Q: What surface of the target does the binder cover?

A: A patch of helix, strand and loop on a phosphotyrosine protein phosphatase I domain-containing protein from Xanthobacteraceae. Hydrophobic side chains lie there among polar and charged ones, and the 80-residue minibinder meets them with its third helix and the following loop. All structures and outcomes here are computer predictions, not measurements.

Q: These are the sequences.

Target: MTLTRTPAPTEGEAAQALAHIPQRPSILFACRDNSGLSLLAEAMVNHAHRQIRAFSAGIHGSGEVDSVLVDCLDREGIPSDGLSSKPLELFGFSGAPRIDLVVSLVGDAAPRIERMTGVARLPVETWTLEDPSAVSDPRRRRQLYRSLLPRLRDGIAALAAARTEPAAFAA

Starting binder: MLTIKEKIEKIKEKYPDLVKNQFEAVEKYEKISPEKYLKALKNNLHILKLNIKFAGGDKKRLEKIVDELYKEVKKEEEKN

Predicted starting complex, target first:
């Protein structure tokens, strides 16, 4: 539990300046090397759930963005511009985006995630899915991405509903 | 053609609020190790890409500039 700070007078001006910056929960999707699976989740959230900021990373390093992933996103009408493969450690550097929840897509990685990000007790959810990076045949990878879409869509929708109950429903 | 350093200074001048102290830690590596500098700068630019993705206002030009600089630095790092 964190002690609540009473704002100083100058913090009122800082709070007004922060009102011009989007304030949305940030979710980090993690898979093995950030070449496909976690990029798919990131792209789906940022496209369909603008109340959430999604990022992605590889728990075991980084690779290259899978061209089969890009083709899958194009078929779904989801932008792929700006996607990049990045290692989990990037989120532990000074200045990295603050993360509110990690979703591990490849099994229990909570201890590694805490070590790599330096954030004690960061919430971690585990969704164990088959990782396309383990499938060398591009045709089989394409089939796998297609089968993952409904599972990711459902999980993402549940996360979005849980994290964005708007004040408008507080009647 | 601008050098990497000149491109960084241009970004700092044009977008001071978005990049505030972004480059200070990286700049100390410049005089210590070219390899450490390029690696640190690559990671720093990658973080900047992440942070501007959700910034308010019209950020398309900054996103393109930073993405192109990131790719340039990554290519230079790979030569080592």

Each candidate is compared with the template, the best design so far. What does binder Lys12 to Phe do?

A: Lys12, in the first helix, has no lasting contact with the target. The predicted effect is neutral, so the template stays. Phe12 makes no contact either, though binder Val19, Gln22 and Leu50 now touch target Gly95, Ser94 and Leu90, respectively.

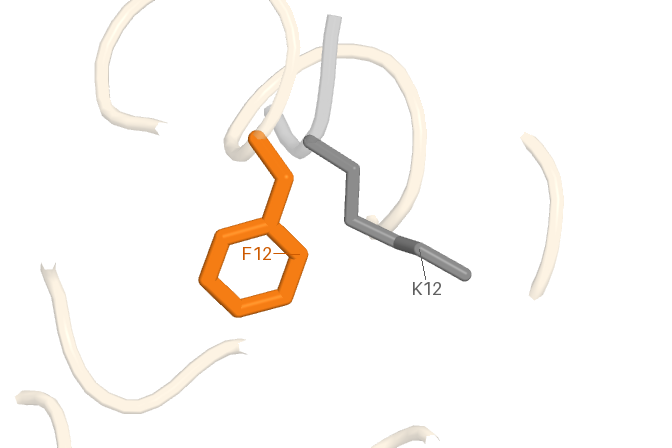
Lys12 to Phe, with no target residue near enough to draw; close-ups show old side chains in gray, new ones in orange and target residues in blue. Here and below, any dashes link polar atoms that lie close in one sampled model; the description keeps to bonds found in a majority of the models.

Q: What about His46 to Leu with Ile47 to Pro?

A: In the third helix, His46 hydrogen-bonds to target Ser84 and rests against Lys86 and Leu90, while Ile47 touches target Leu90, Phe93, Gly95 and Ala96. The result is a large predicted loss, with no reliable placement of the binder. Proline probably disrupts the helix, though the leucine's share is unknown.

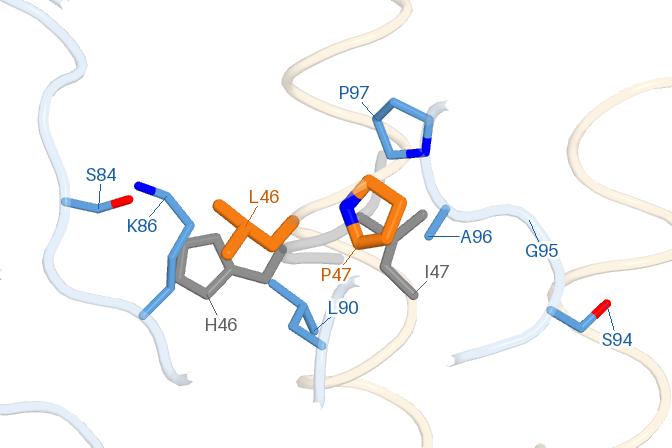
His46 to Leu and Ile47 to Pro, laid onto the template's pose near target Ser84, Lys86, Leu90 and Gly95.

Q: And Leu38 to Phe with Ala55 to Ser?

A: Neither Leu38, in the third helix, nor Ala55, in the following loop, holds a contact with the target. Predicted binding is about unchanged, and neither substitution is kept. The new residues also stay clear. Binder Lys49 reaches target Gly82, but His46 loses its hydrogen bond, and binder Glu63 nears the like-charged target Asp81; these shifts may offset one another.

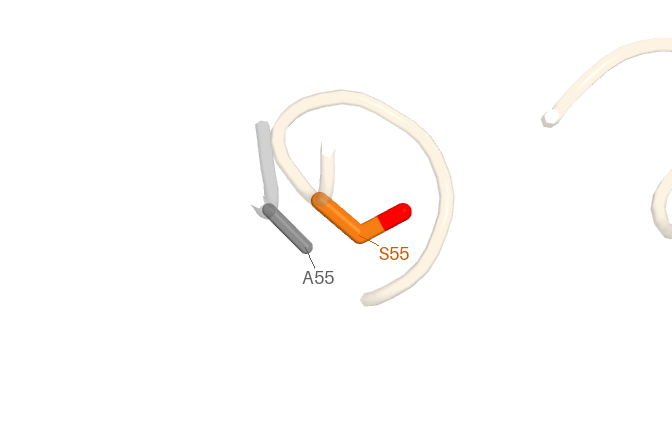
Ala55 to Ser, with no target residue close enough to show.

Q: How does Asn43 to Ser with Phe54 to Leu fare?

A: Asn43, in the third helix, lies against target Leu90 and Phe93; Phe54, in the loop, against target Asn46, Arg53 and Phe55. This candidate is far less likely to bind, by the model, and has no dependable bound arrangement. Both side chains shrink, plausibly giving up packing, but their effects cannot be separated.

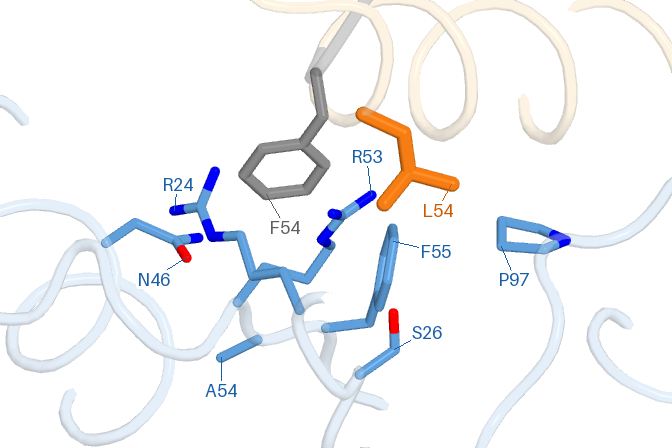
Phe54 to Leu beside target Arg24, Asn46, Arg53 and Phe55.

Q: What about Phe54 to Tyr alone?

A: This adds a hydroxyl to the ring lying against target Asn46, Arg53 and Phe55. It is predicted to diminish binding sharply, and the binder's position becomes uncertain. Perhaps the site cannot accommodate the extra polar group; an aromatic ring alone does not seem sufficient.

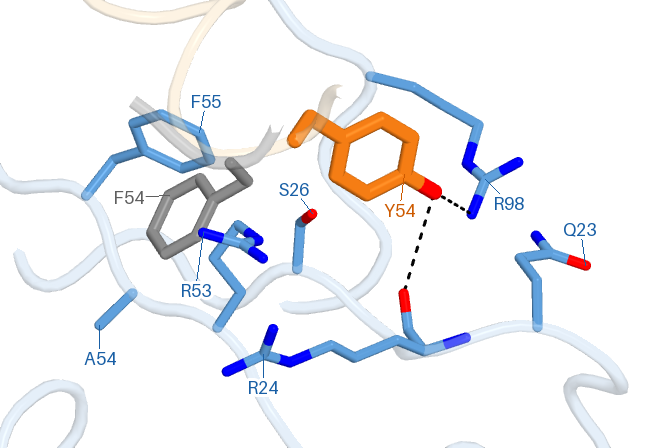
Phe54 to Tyr near target Arg24, Arg53, Ala54 and Phe55.

Q: And Leu50 to Phe with Lys53 to Tyr?

A: Both are in the third helix. Leu50 nestles among target Phe55, Lys86, Phe91 and Pro97, and Lys53 forms a salt bridge with target Glu42. The predicted effect is strongly negative, leaving no trustworthy complex. A ring may crowd the leucine's site, and tyrosine lacks the charge for the bridge; either could be responsible.

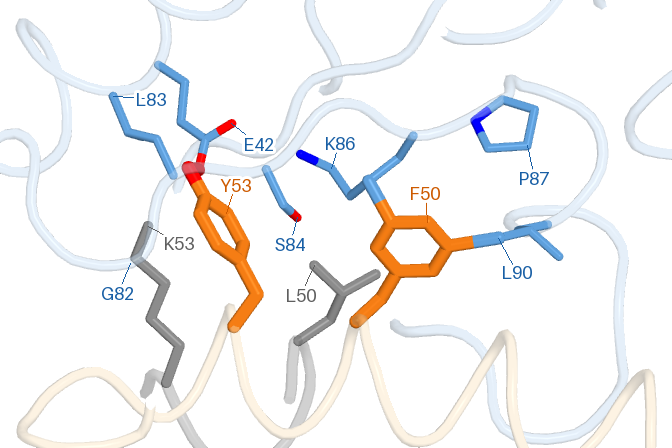
Leu50 to Phe and Lys53 to Tyr, with target Glu42, Ser84, Lys86 and Leu90.

Q: What comes of Leu50 to Met with Asn51 to Asp?

A: Leu50 occupies that largely hydrophobic site, while Asn51 hydrogen-bonds to the backbone of target Gly95 and touches Pro97. The pair brings a large predicted loss, and the model cannot place the binder with confidence. Aspartate lacks the amide that could donate a hydrogen bond, and methionine may fit differently from branched leucine.

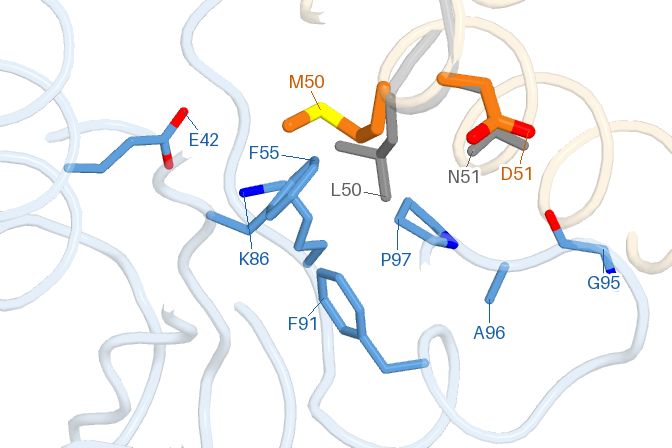
Leu50 to Met and Asn51 to Asp, overlaid on the template's pose near target Phe55, Phe91, Gly95 and Pro97.

Q: And Phe54 to Leu with Ala55 to Leu?

A: Binder Phe54 meets target Asn46, Arg53 and Phe55, whereas Ala55 has no regular partner. Binding is predicted to diminish greatly, with no settled docking position. Both candidates carrying Leu54 lose heavily, suggesting that leucine cannot replace the flat ring, although neither isolates it.

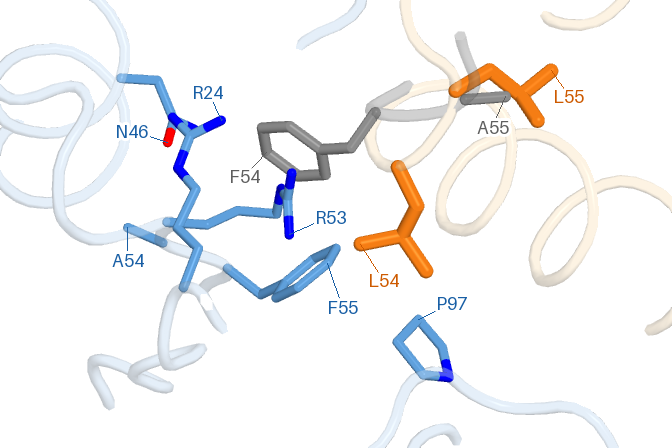
Phe54 to Leu and Ala55 to Leu near target Asn46, Arg53, Phe55 and Pro97.

Q: What about Asn43 to Ile with Ile47 to Phe?

A: A helical turn apart, both touch target Leu90 and Phe93, and Ile47 also meets Gly95 and Ala96. By the model, this candidate is much less likely to bind, and its placement is unreliable. Both substitutions are hydrophobic, so shape may matter more here than simply adding nonpolar surface.

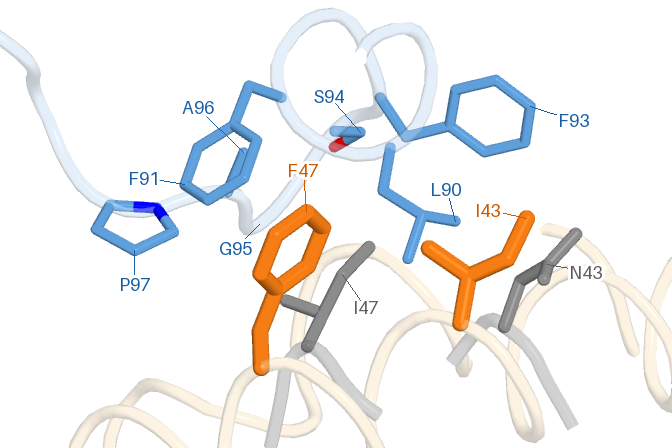
Asn43 to Ile and Ile47 to Phe beside target Leu90, Phe93, Gly95 and Ala96.

Q: And Phe54 to Gln?

A: This replaces the ring against target Asn46, Arg53 and Phe55 with a flexible amide. The predicted effect is heavily negative, and no convincing complex emerges. Together with the tyrosine and leucine candidates, this suggests a site suited to a flat, wholly nonpolar side chain.

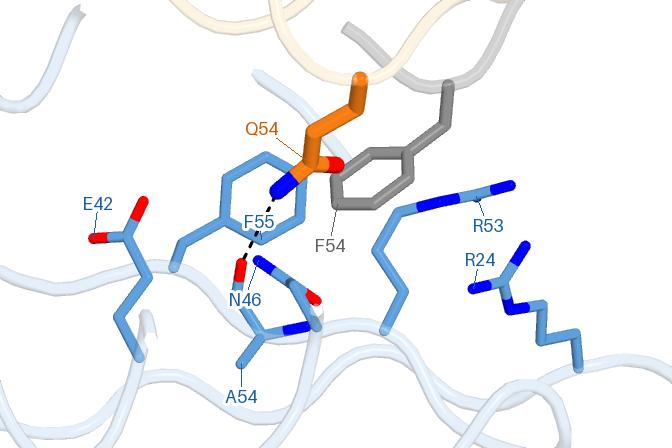
Phe54 to Gln among target Glu42, Asn46, Arg53 and Phe55.

Q: What does His46 to Met do?

A: His46 hydrogen-bonds to target Ser84 and leans on Lys86 and Leu90. The substitution is predicted to boost binding, and this candidate becomes the template. Met46 gives up the hydrogen bond but keeps the packing. Binder Lys49 gains a hydrogen bond to the backbone of target Gly82, while Ile47 leaves Ala96. Flexible methionine may fit better against Leu90 and the hydrocarbon stem of Lys86.

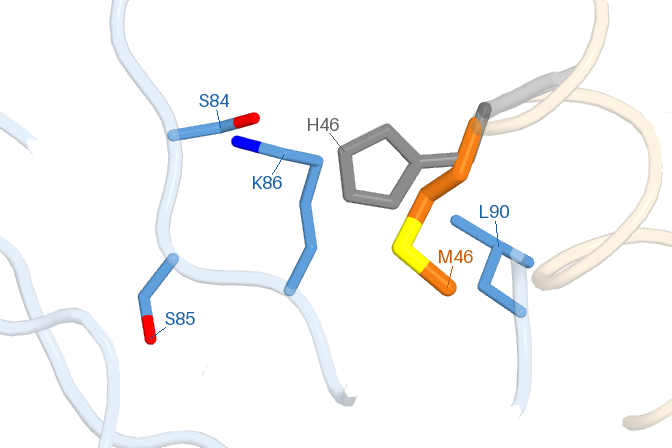
His46 to Met beside target Ser84, Ser85, Lys86 and Leu90.

Q: How about Leu50 to Val with Lys53 to Leu?

A: In this template, Leu50 touches target Phe55, Lys86, Leu90, Phe91 and Pro97; Lys53 pairs with Glu42 and rests on Phe55. A large predicted loss follows. Val50 keeps its neighbours except Leu90, Leu53 retains Phe55 but loses the salt bridge, and binder Asn51 leaves Pro97. The missing charge, looser packing or both probably account for it.

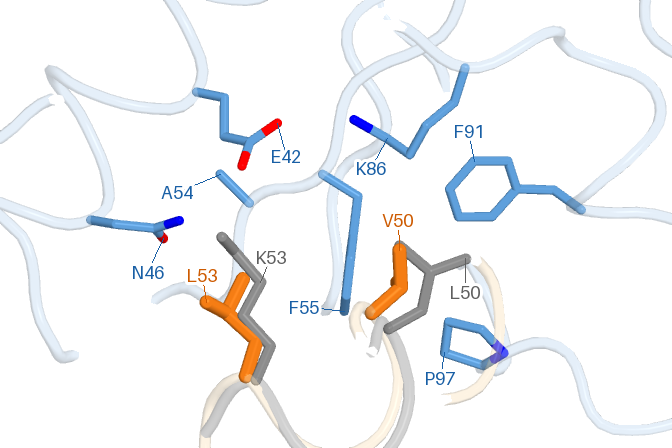
Leu50 to Val and Lys53 to Leu near target Glu42, Phe55, Phe91 and Pro97.

Q: And Asn44 to Phe?

A: Asn44 is in the third helix but does not engage the target. Predicted binding is essentially level, so the template stands. Binder Ile47 picks up target Gly95, but Phe44 finds no partner, which likely explains the small consequence.

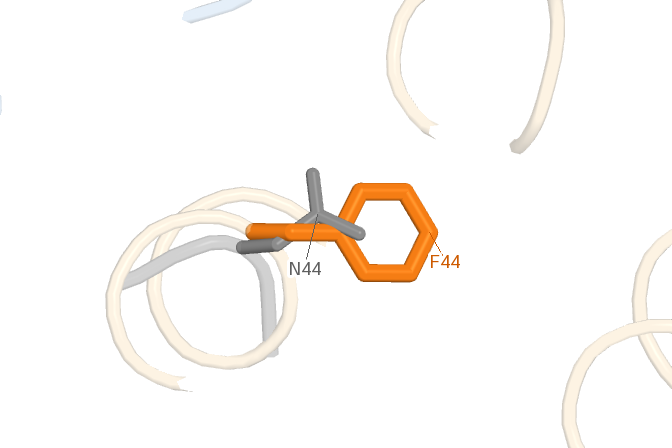
Asn44 to Phe, with no target residue within drawing range.

Q: What about Lys12 to Phe with Ala55 to Ser?

A: Neither the first-helix lysine nor the loop alanine keeps contact with the target. The predicted effect is positive, and both substitutions join Met46 in the template. Neither new residue engages the target, but binder Gln22 gains a hydrogen bond to target Ser94. Each substitution appeared earlier in a neutral candidate, so the gain may be indirect and depend on the combination; neither can take the credit alone.

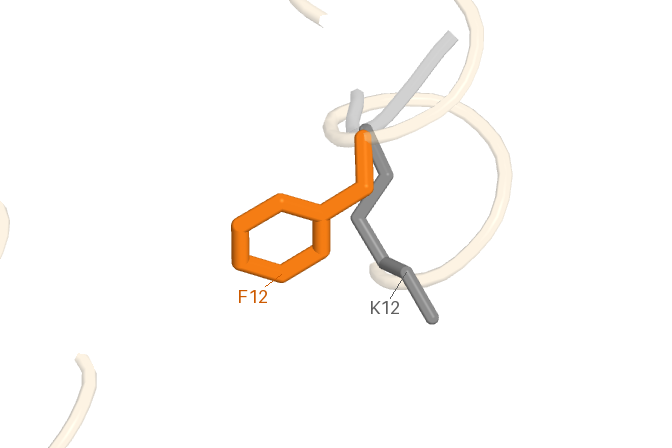
Lys12 to Phe, with no target residue nearby to display.

Q: And Phe23 to Tyr with Glu27 to Lys?

A: Both sit in the second helix, without persistent target contacts. This candidate is less likely to bind, by the model, and is set aside. The new residues make no contacts either, but the hydrogen bond from binder Gln22 to target Ser94 disappears, perhaps because the helix shifts.

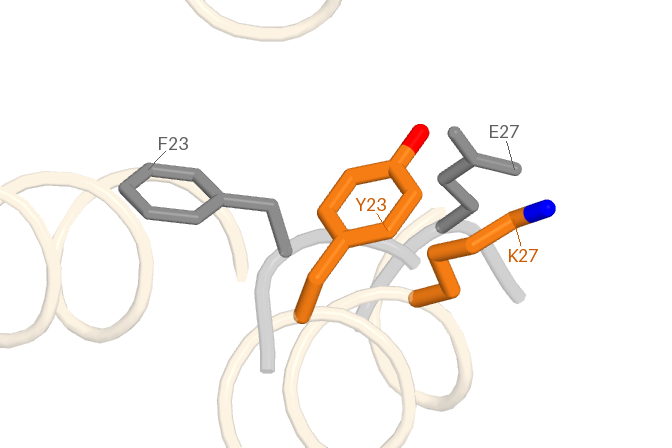
Phe23 to Tyr and Glu27 to Lys, with no target residue close enough to appear.

Q: Which design comes out best overall?

A: The template carrying Lys12 to Phe, His46 to Met and Ala55 to Ser. It shows a large predicted gain over the start, with a confidently modelled interface.

Final binder: MLTIKEKIEKIFEKYPDLVKNQFEAVEKYEKISPEKYLKALKNNLMILKLNIKFSGGDKKRLEKIVDELYKEVKKEEEKN

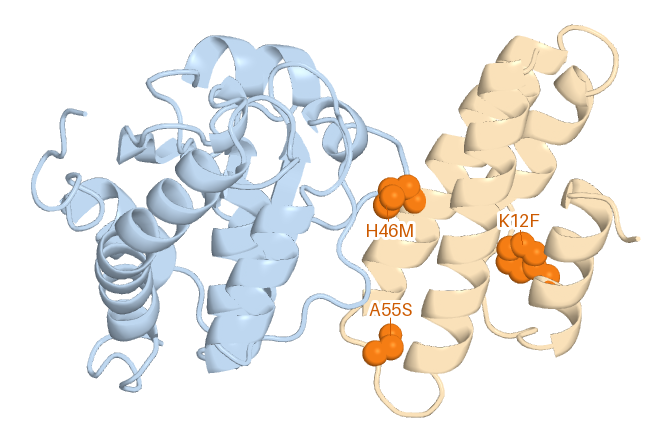
The final complex, with the target pale blue, the binder pale orange and the substituted side chains as orange spheres.

Q: What does this target want from a binder?

A: The predictions favor a closely fitted hydrophobic core: binder Met46 against target Lys86 and Leu90; Ile47 against Leu90, Phe93 and Gly95; Leu50 among Phe55, Lys86, Phe91 and Pro97; and Phe54 against Arg24, Asn46, Arg53 and Phe55. Binder Asn43 adds packing against target Leu90 and Phe93.

Around that core, they favor a positive charge at binder position 53 for target Glu42, and hydrogen-bonding side chains: binder Asn51 for the Gly95 backbone, Lys49 for Ser84 and the Gly82 backbone, and Gln22 for Ser94.

They disfavor replacing Phe54, even with tyrosine. Proline in the contact helix, reshaping positions 43, 47 or 50, an acid at 51 and losing the charge at 53 also look unfavorable, though that evidence comes only from paired substitutions.